Side-chain swaps in a minibinder for an IclR-type protein

The target is an HTH iclR-type domain-containing protein from Actinomycetes.

Target sequence: MLASTSRSAVLEVLRSRGTALDVDEVAAAVGLHVNTVRGHLEVLVDGGYAVRRSLPPSGPGRPRTVYEATAAPEDGSNYRLLAEVLTHYLASTSAQPAADAVAAGRSWAAPQVDAAPHTRSDGEPTTEREAVAAVVKLLADSGFQPEASADGSRIDLHHCPFRDLAVASPEVVCGAHLGILQGALAQLGAPIAATKLLPLVEPDLCVATLERTPTSSSPTR

Starting minibinder: PPPSAVELIVRAYRLQGREEEAERTRRRHAGSDARAELSSDAARAIVRLMFEGGRFLRERLRQ

Co-folded model of the target and the binder:
């Protein structure tokens, strides 16, 4: 999901109007203060979602700065559209769409944690705390908003960027997340495993559960 | 007419600069009989779109 609904509203005004607007016109349209809107517009320009132009003055005064949404979609919108269409395809044609998604998630996740500098330098096994931190980082780097519970038994996923997809095809979206957690934890040799992913337990919240794996080692002393 | 699943998977890989994977997918499915492998290829493409694409979207719309 977007980090700022105000910034999304500014972008939507630019897209819906289809003409270049100055800061005052945008601020009036979204009902926000001019300084706030200027900040959002500059972030959108830096991100490639809008272009800034200077118009010649029509009378005395400085040139006007106007903003217009870019004609080409940003890379993220292309990712979302393709993800939606392919997920619909998988969910409607696969004999086991959840299993396919889990397997794909496992395969994707393993090299992600091998590339991260979170392996213990002393050769000791990854602890539960280290494993939770690593999967939280992996999810955060992937654009989710993870929050681990204090006891490490749960990861809350807030504001999923693909929430509509999760509503439409929970078996694929949940399967992908579950597979990623399983693959990462297995690659780390962690003493925990992901057992469930519950989609949309609240409108902007998905929950993954983690459980300790049984140890079979006998006491050595 | 809507694009085929193979075309969508190929587009997903090309969007991510993964030309070799795109070509491998096209070759693997150049016949009409590769449905089981196509589900696996689609699932892999979906995971990359979700977990690499989501990062793009969040980072481009945040400070």

Every structure and binding outcome here is computed, with nothing measured.

Step 1 swaps L49Y, G53I and Q63W into the binder. L49, on its third helix, rests against target Y79, L82 and A83; G53 grazes Y79, and Q63 is free. Benchmarked against the starting design, our incumbent, the variant ranks far lower for predicted binding and has no reliable pose. The added bulk may crowd target Y79.

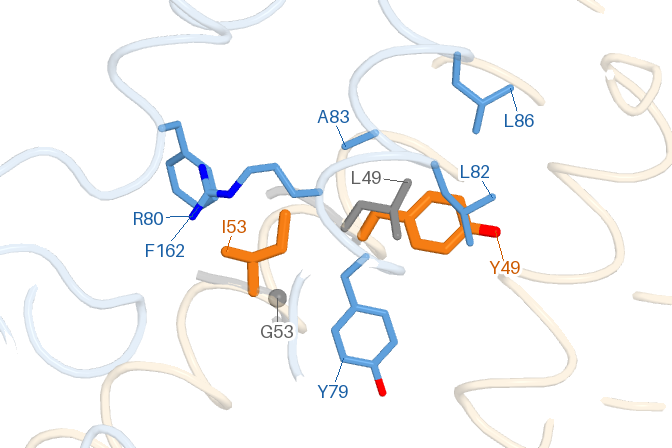
L49Y and G53I near target Y79, L82 and A83, with old side chains gray, new ones orange and target residues blue. Only one of the repeated predictions is pictured each time, with dashes for its possible hydrogen bonds; the text goes by what most predictions agree on, which may be fewer bonds.

Step 2 tries S39R and L61Q. S39 brushes target L90, S94 and D100, while L61 has no lasting contact. Against the target, this form is predicted to perform on a par with the incumbent, which stays. R39 lies along target L90, T93 and S94 without evident benefit.

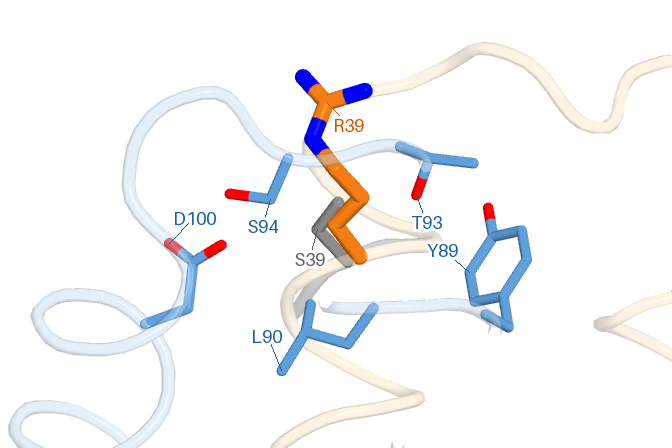
S39R near target L90, T93 and S94.

Step 3 combines L8E, L15V, V47T and L49M. On the first helix, L8 meets target V85 and L86, and L15 meets N78 and Y79. V47 sits against target A104, G105 and W108, and L49 against Y79, L82 and A83. With these in place, predicted binding is much weaker, with no dependable pose. Putting charged or polar groups on hydrophobic contacts is a plausible cause.

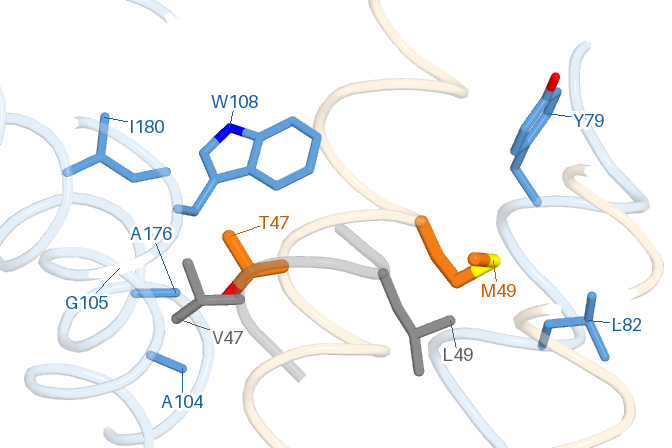
V47T and L49M near target Y79, L82 and W108.

Step 4 makes A5V, V47A, L49A and R58T. A5 touches target Y89 and R58 touches G143, while V47 and L49 hold the patches around W108 and L82. The variant ranks far below the incumbent for predicted binding and cannot be placed with confidence. The two alanines probably leave gaps in the interface.

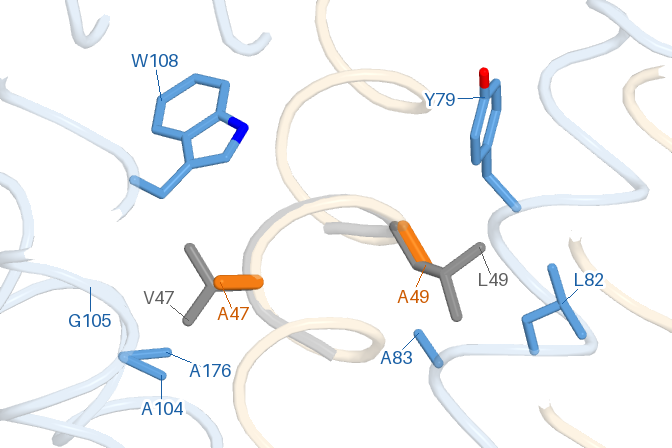
L49A and V47A near target L82, A83 and W108.

Step 5 brings S39M, E52V, G53V and G54T. E52 hydrogen-bonds to target W108; S39 skims L90, S94 and D100, G53 skims Y79, and G54 skims S142, G143 and F162. This form is predicted to perform about as well as the incumbent, which stays. M39 reaches target Y89 and L90, both valines meet Y79, and T54 meets G143 and F144. Losing the hydrogen bond, plus binder L38 and A42's contacts with target Y89, may offset those gains.

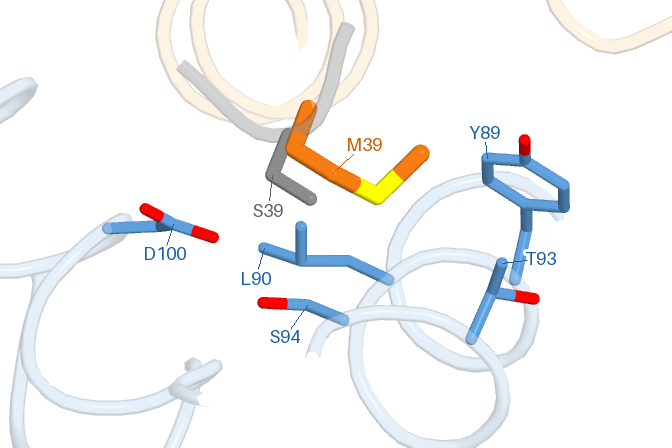
S39M near target Y89, L90, T93 and S94.

Step 6 pairs M50G with E52Q. M50 nestles against target F162 and V173, and E52 bonds to W108. With both swaps, predicted binding is much weaker and no convincing pose emerges. Since the previous step tolerated valine at 52, M50G is the likelier cause: glycine removes a hydrophobic side chain and tends to loosen helices.

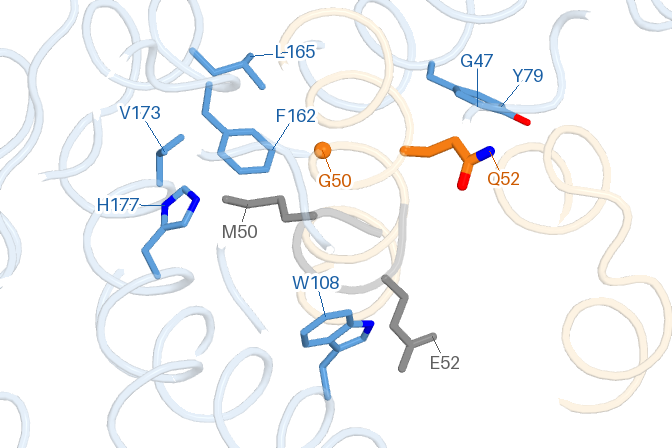
M50G and E52Q near target W108, F162 and V173.

Step 7 tests L8K, A43G, R55Y and L61A. L8 contacts target V85 and L86, A43 contacts D100, and R55 lies against D141 and S142, with a backbone hydrogen bond to the latter. L61 is free. The variant ranks far lower for predicted binding, its placement unresolved. Position 8 again receives a charge facing hydrophobic residues, though the other swaps could contribute.

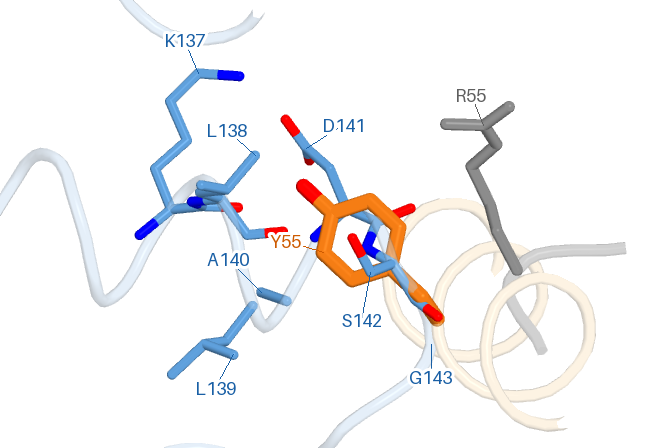
R55Y near target D141, S142 and G143.

Step 8 makes L15A, A43L, V47I and M50F. The old residues touch target N78 and Y79, D100, the W108 patch, and F162 and V173, respectively. This form is predicted to perform far worse than the incumbent, without a credible pose. Everything stays hydrophobic, which suggests that shape matters too.

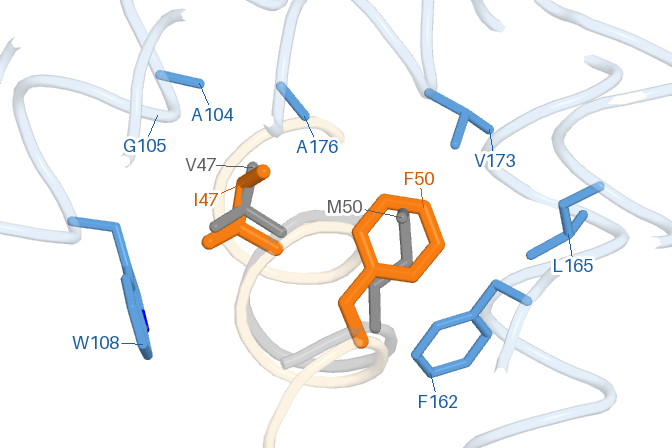
M50F and V47I near target W108, F162 and V173.

Step 9 introduces P1S, A12S, F51M and G54Q. P1 is free, A12 grazes target L82 and L86, and G54 grazes S142, G143 and F162. F51 fills a site formed by target W108, S142, F144, A176, H177 and I180. With these swaps, predicted binding is stronger, and the variant becomes the incumbent. The pose shifts: M51 keeps target W108, F144 and I180, Q54 brushes P161, and S12 remains a light contact. Flexible methionine or a more helix-friendly residue at 54 may help, but the contacts don't explain the gain.

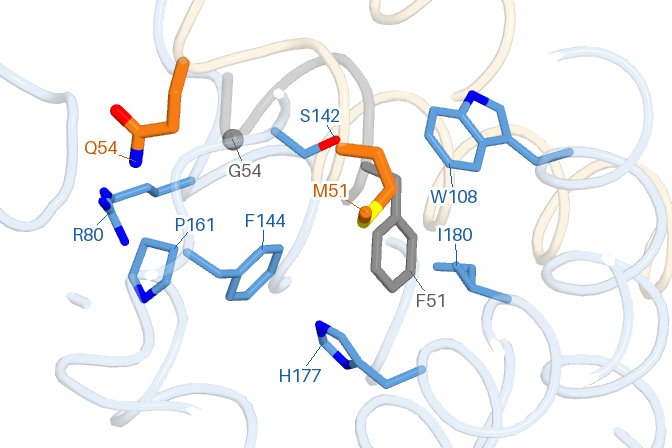
F51M and G54Q near target W108, F144, P161 and I180.

Step 10 tries Q16L, D33I and M51F. Q16 touches target Y79, D33 is a free loop residue, and M51 sits among target W108, F144 and I180. The variant ranks level with the incumbent for predicted binding and is not kept. L16 stays on target Y79, F51 regains S142 and H177, and binder R55 hydrogen-bonds to target Q112. Either residue seems to suit position 51, so methionine alone may not explain the previous gain.

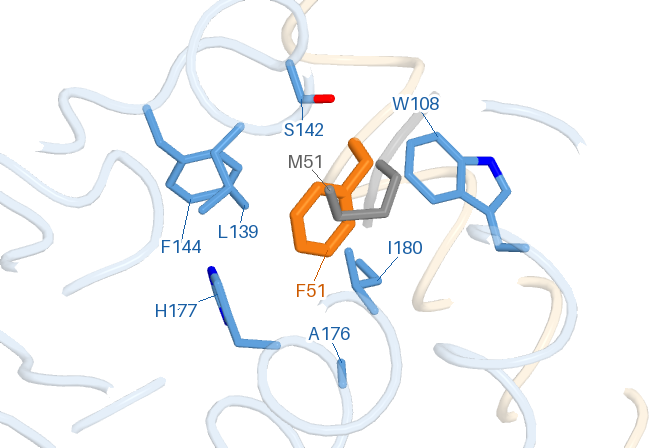
M51F near target W108, F144, H177 and I180.

Step 11 makes S12W, M50R and M51S. S12 skims target L82 and L86, M50 now meets F162 and A176, and M51 occupies the site by F144. This form is predicted to perform far worse, with no trustworthy pose. Arginine and serine likely suit these greasy sites poorly, and tryptophan may not fit.

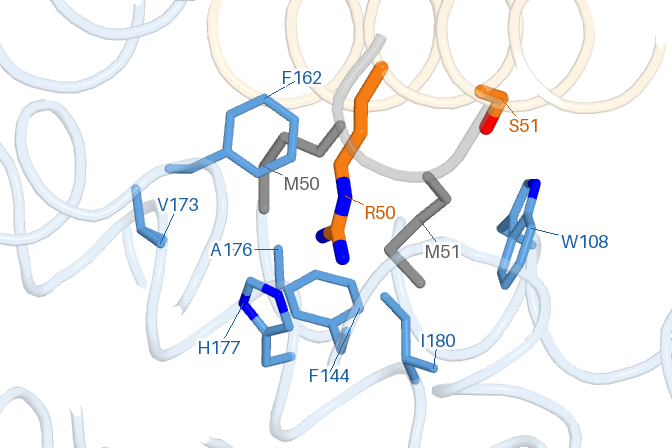
M50R and M51S near target W108, F144 and F162.

Step 12 combines A5E, L15F and L57Q. A5 touches target Y89, L15 touches G76 and Y79, and L57 also touches Y79. With these in place, predicted binding is much weaker and the pose is uncertain. Disturbed packing around the two tyrosines is a reasonable guess.

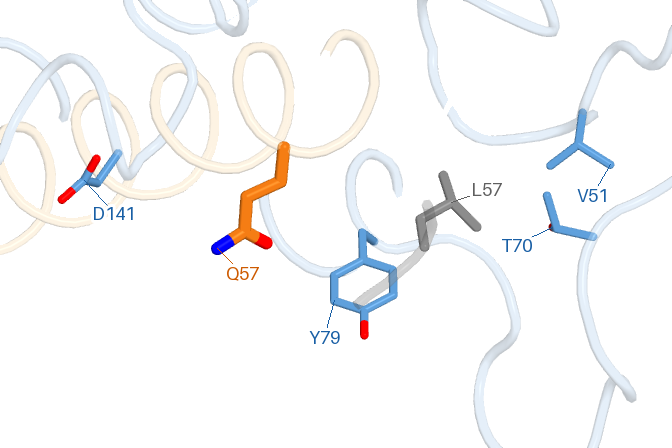
L57Q near target Y79.

Step 13 tests Q16L, E52D and F56L. Q16 and F56 both lean on target Y79, and E52 bonds to and rests against W108. The variant ranks higher for predicted binding and becomes the incumbent. L16 keeps target Y79, L56 only grazes it, and the shorter D52 retains just the hydrogen bond to W108. Binder Q54 settles against target P161 and F162, which may help. Q16L was also in step 10's tie, so it may not suffice alone.

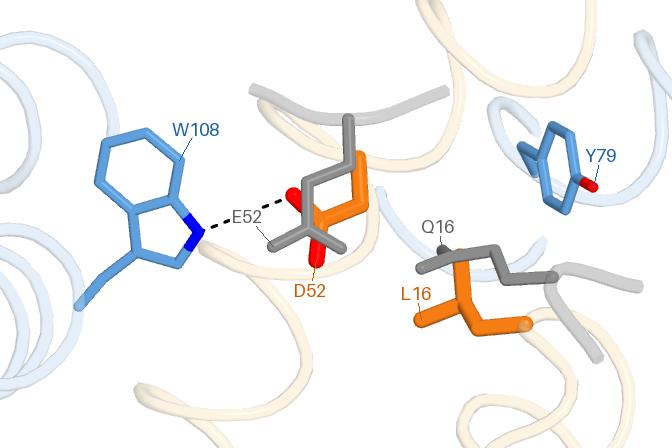
E52D and Q16L near target Y79 and W108.

Step 14 pairs A34D with A42V. A34 is a loop residue with no lasting contact, and A42 touches target Y89. This form is predicted to perform better and takes over as incumbent. V42 spans target L86, Y89 and L90, although binder L38 loses Y89. D34 stays clear of the target, so valine filling the hydrophobic patch is the likelier explanation, though it is not tested alone.

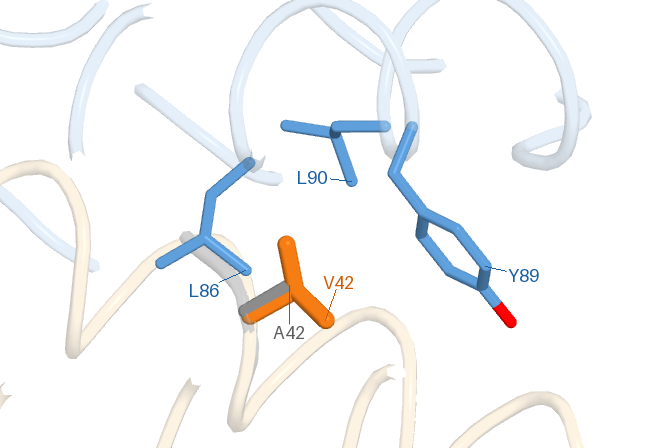
A42V near target L86, Y89 and L90.

Step 15 makes A5P, S12E and G53K. A5 meets target Y89, S12 brushes L82 and L86, and G53 brushes Y79. With these in place, predicted binding is much weaker, so the incumbent stands. P5 keeps target Y89 and E12 grazes L82, while K53 lies on Y79 close to positively charged R80. Binder R48 and Q54 lose target W108 and P161, respectively. Since valine at 53 was tolerated in step 5, charge repulsion is a plausible factor, as is glutamate beside a leucine.

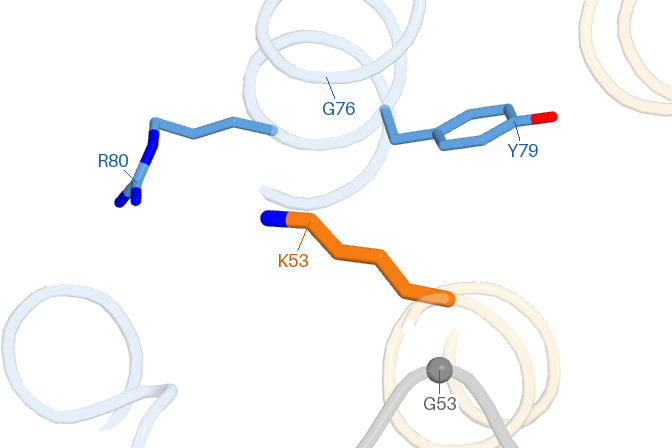
G53K near target G76, Y79 and R80.

The best design is step 14's, carrying P1S, A12S, Q16L, A34D, A42V, F51M, E52D, G54Q and F56L. Its predicted binding ranks far above the start's, with a confidently modelled interface.

Final minibinder: SPPSAVELIVRSYRLLGREEEAERTRRRHAGSDDRAELSSDVARAIVRLMMDGQRLLRERLRQ

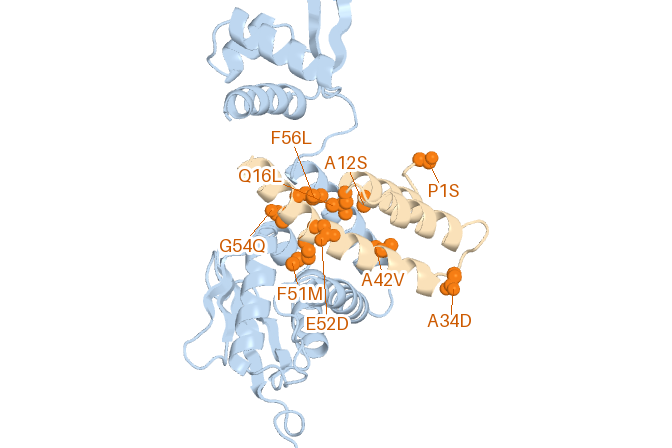
The final complex, with the target pale blue, the binder pale orange and changed side chains as orange spheres.

The predictions favor a closely fitted hydrophobic face on the binder's third helix: V42 and I46 against target L86 and L90, V47 against A104, G105 and W108, L49 against Y79, L82 and A83, M50 against F162, and methionine or phenylalanine at 51 among W108, F144 and I180. The first helix adds a small A5 at target Y89, L8 at L86, and L15 and L16 at Y79. Polar residues fit around the edge, where D52 bonds to target W108, Q54 meets P161 and F162, R58 bonds to the backbone of A140 and D141, and R60 forms a salt bridge with E74.

They disfavor charge at binder positions 8 and 50, a positive residue near target R80, and reshaping 15, 47, 49 or 50, while 39 and 61 look more forgiving. These warnings all come from combined swaps, so none convicts a single residue.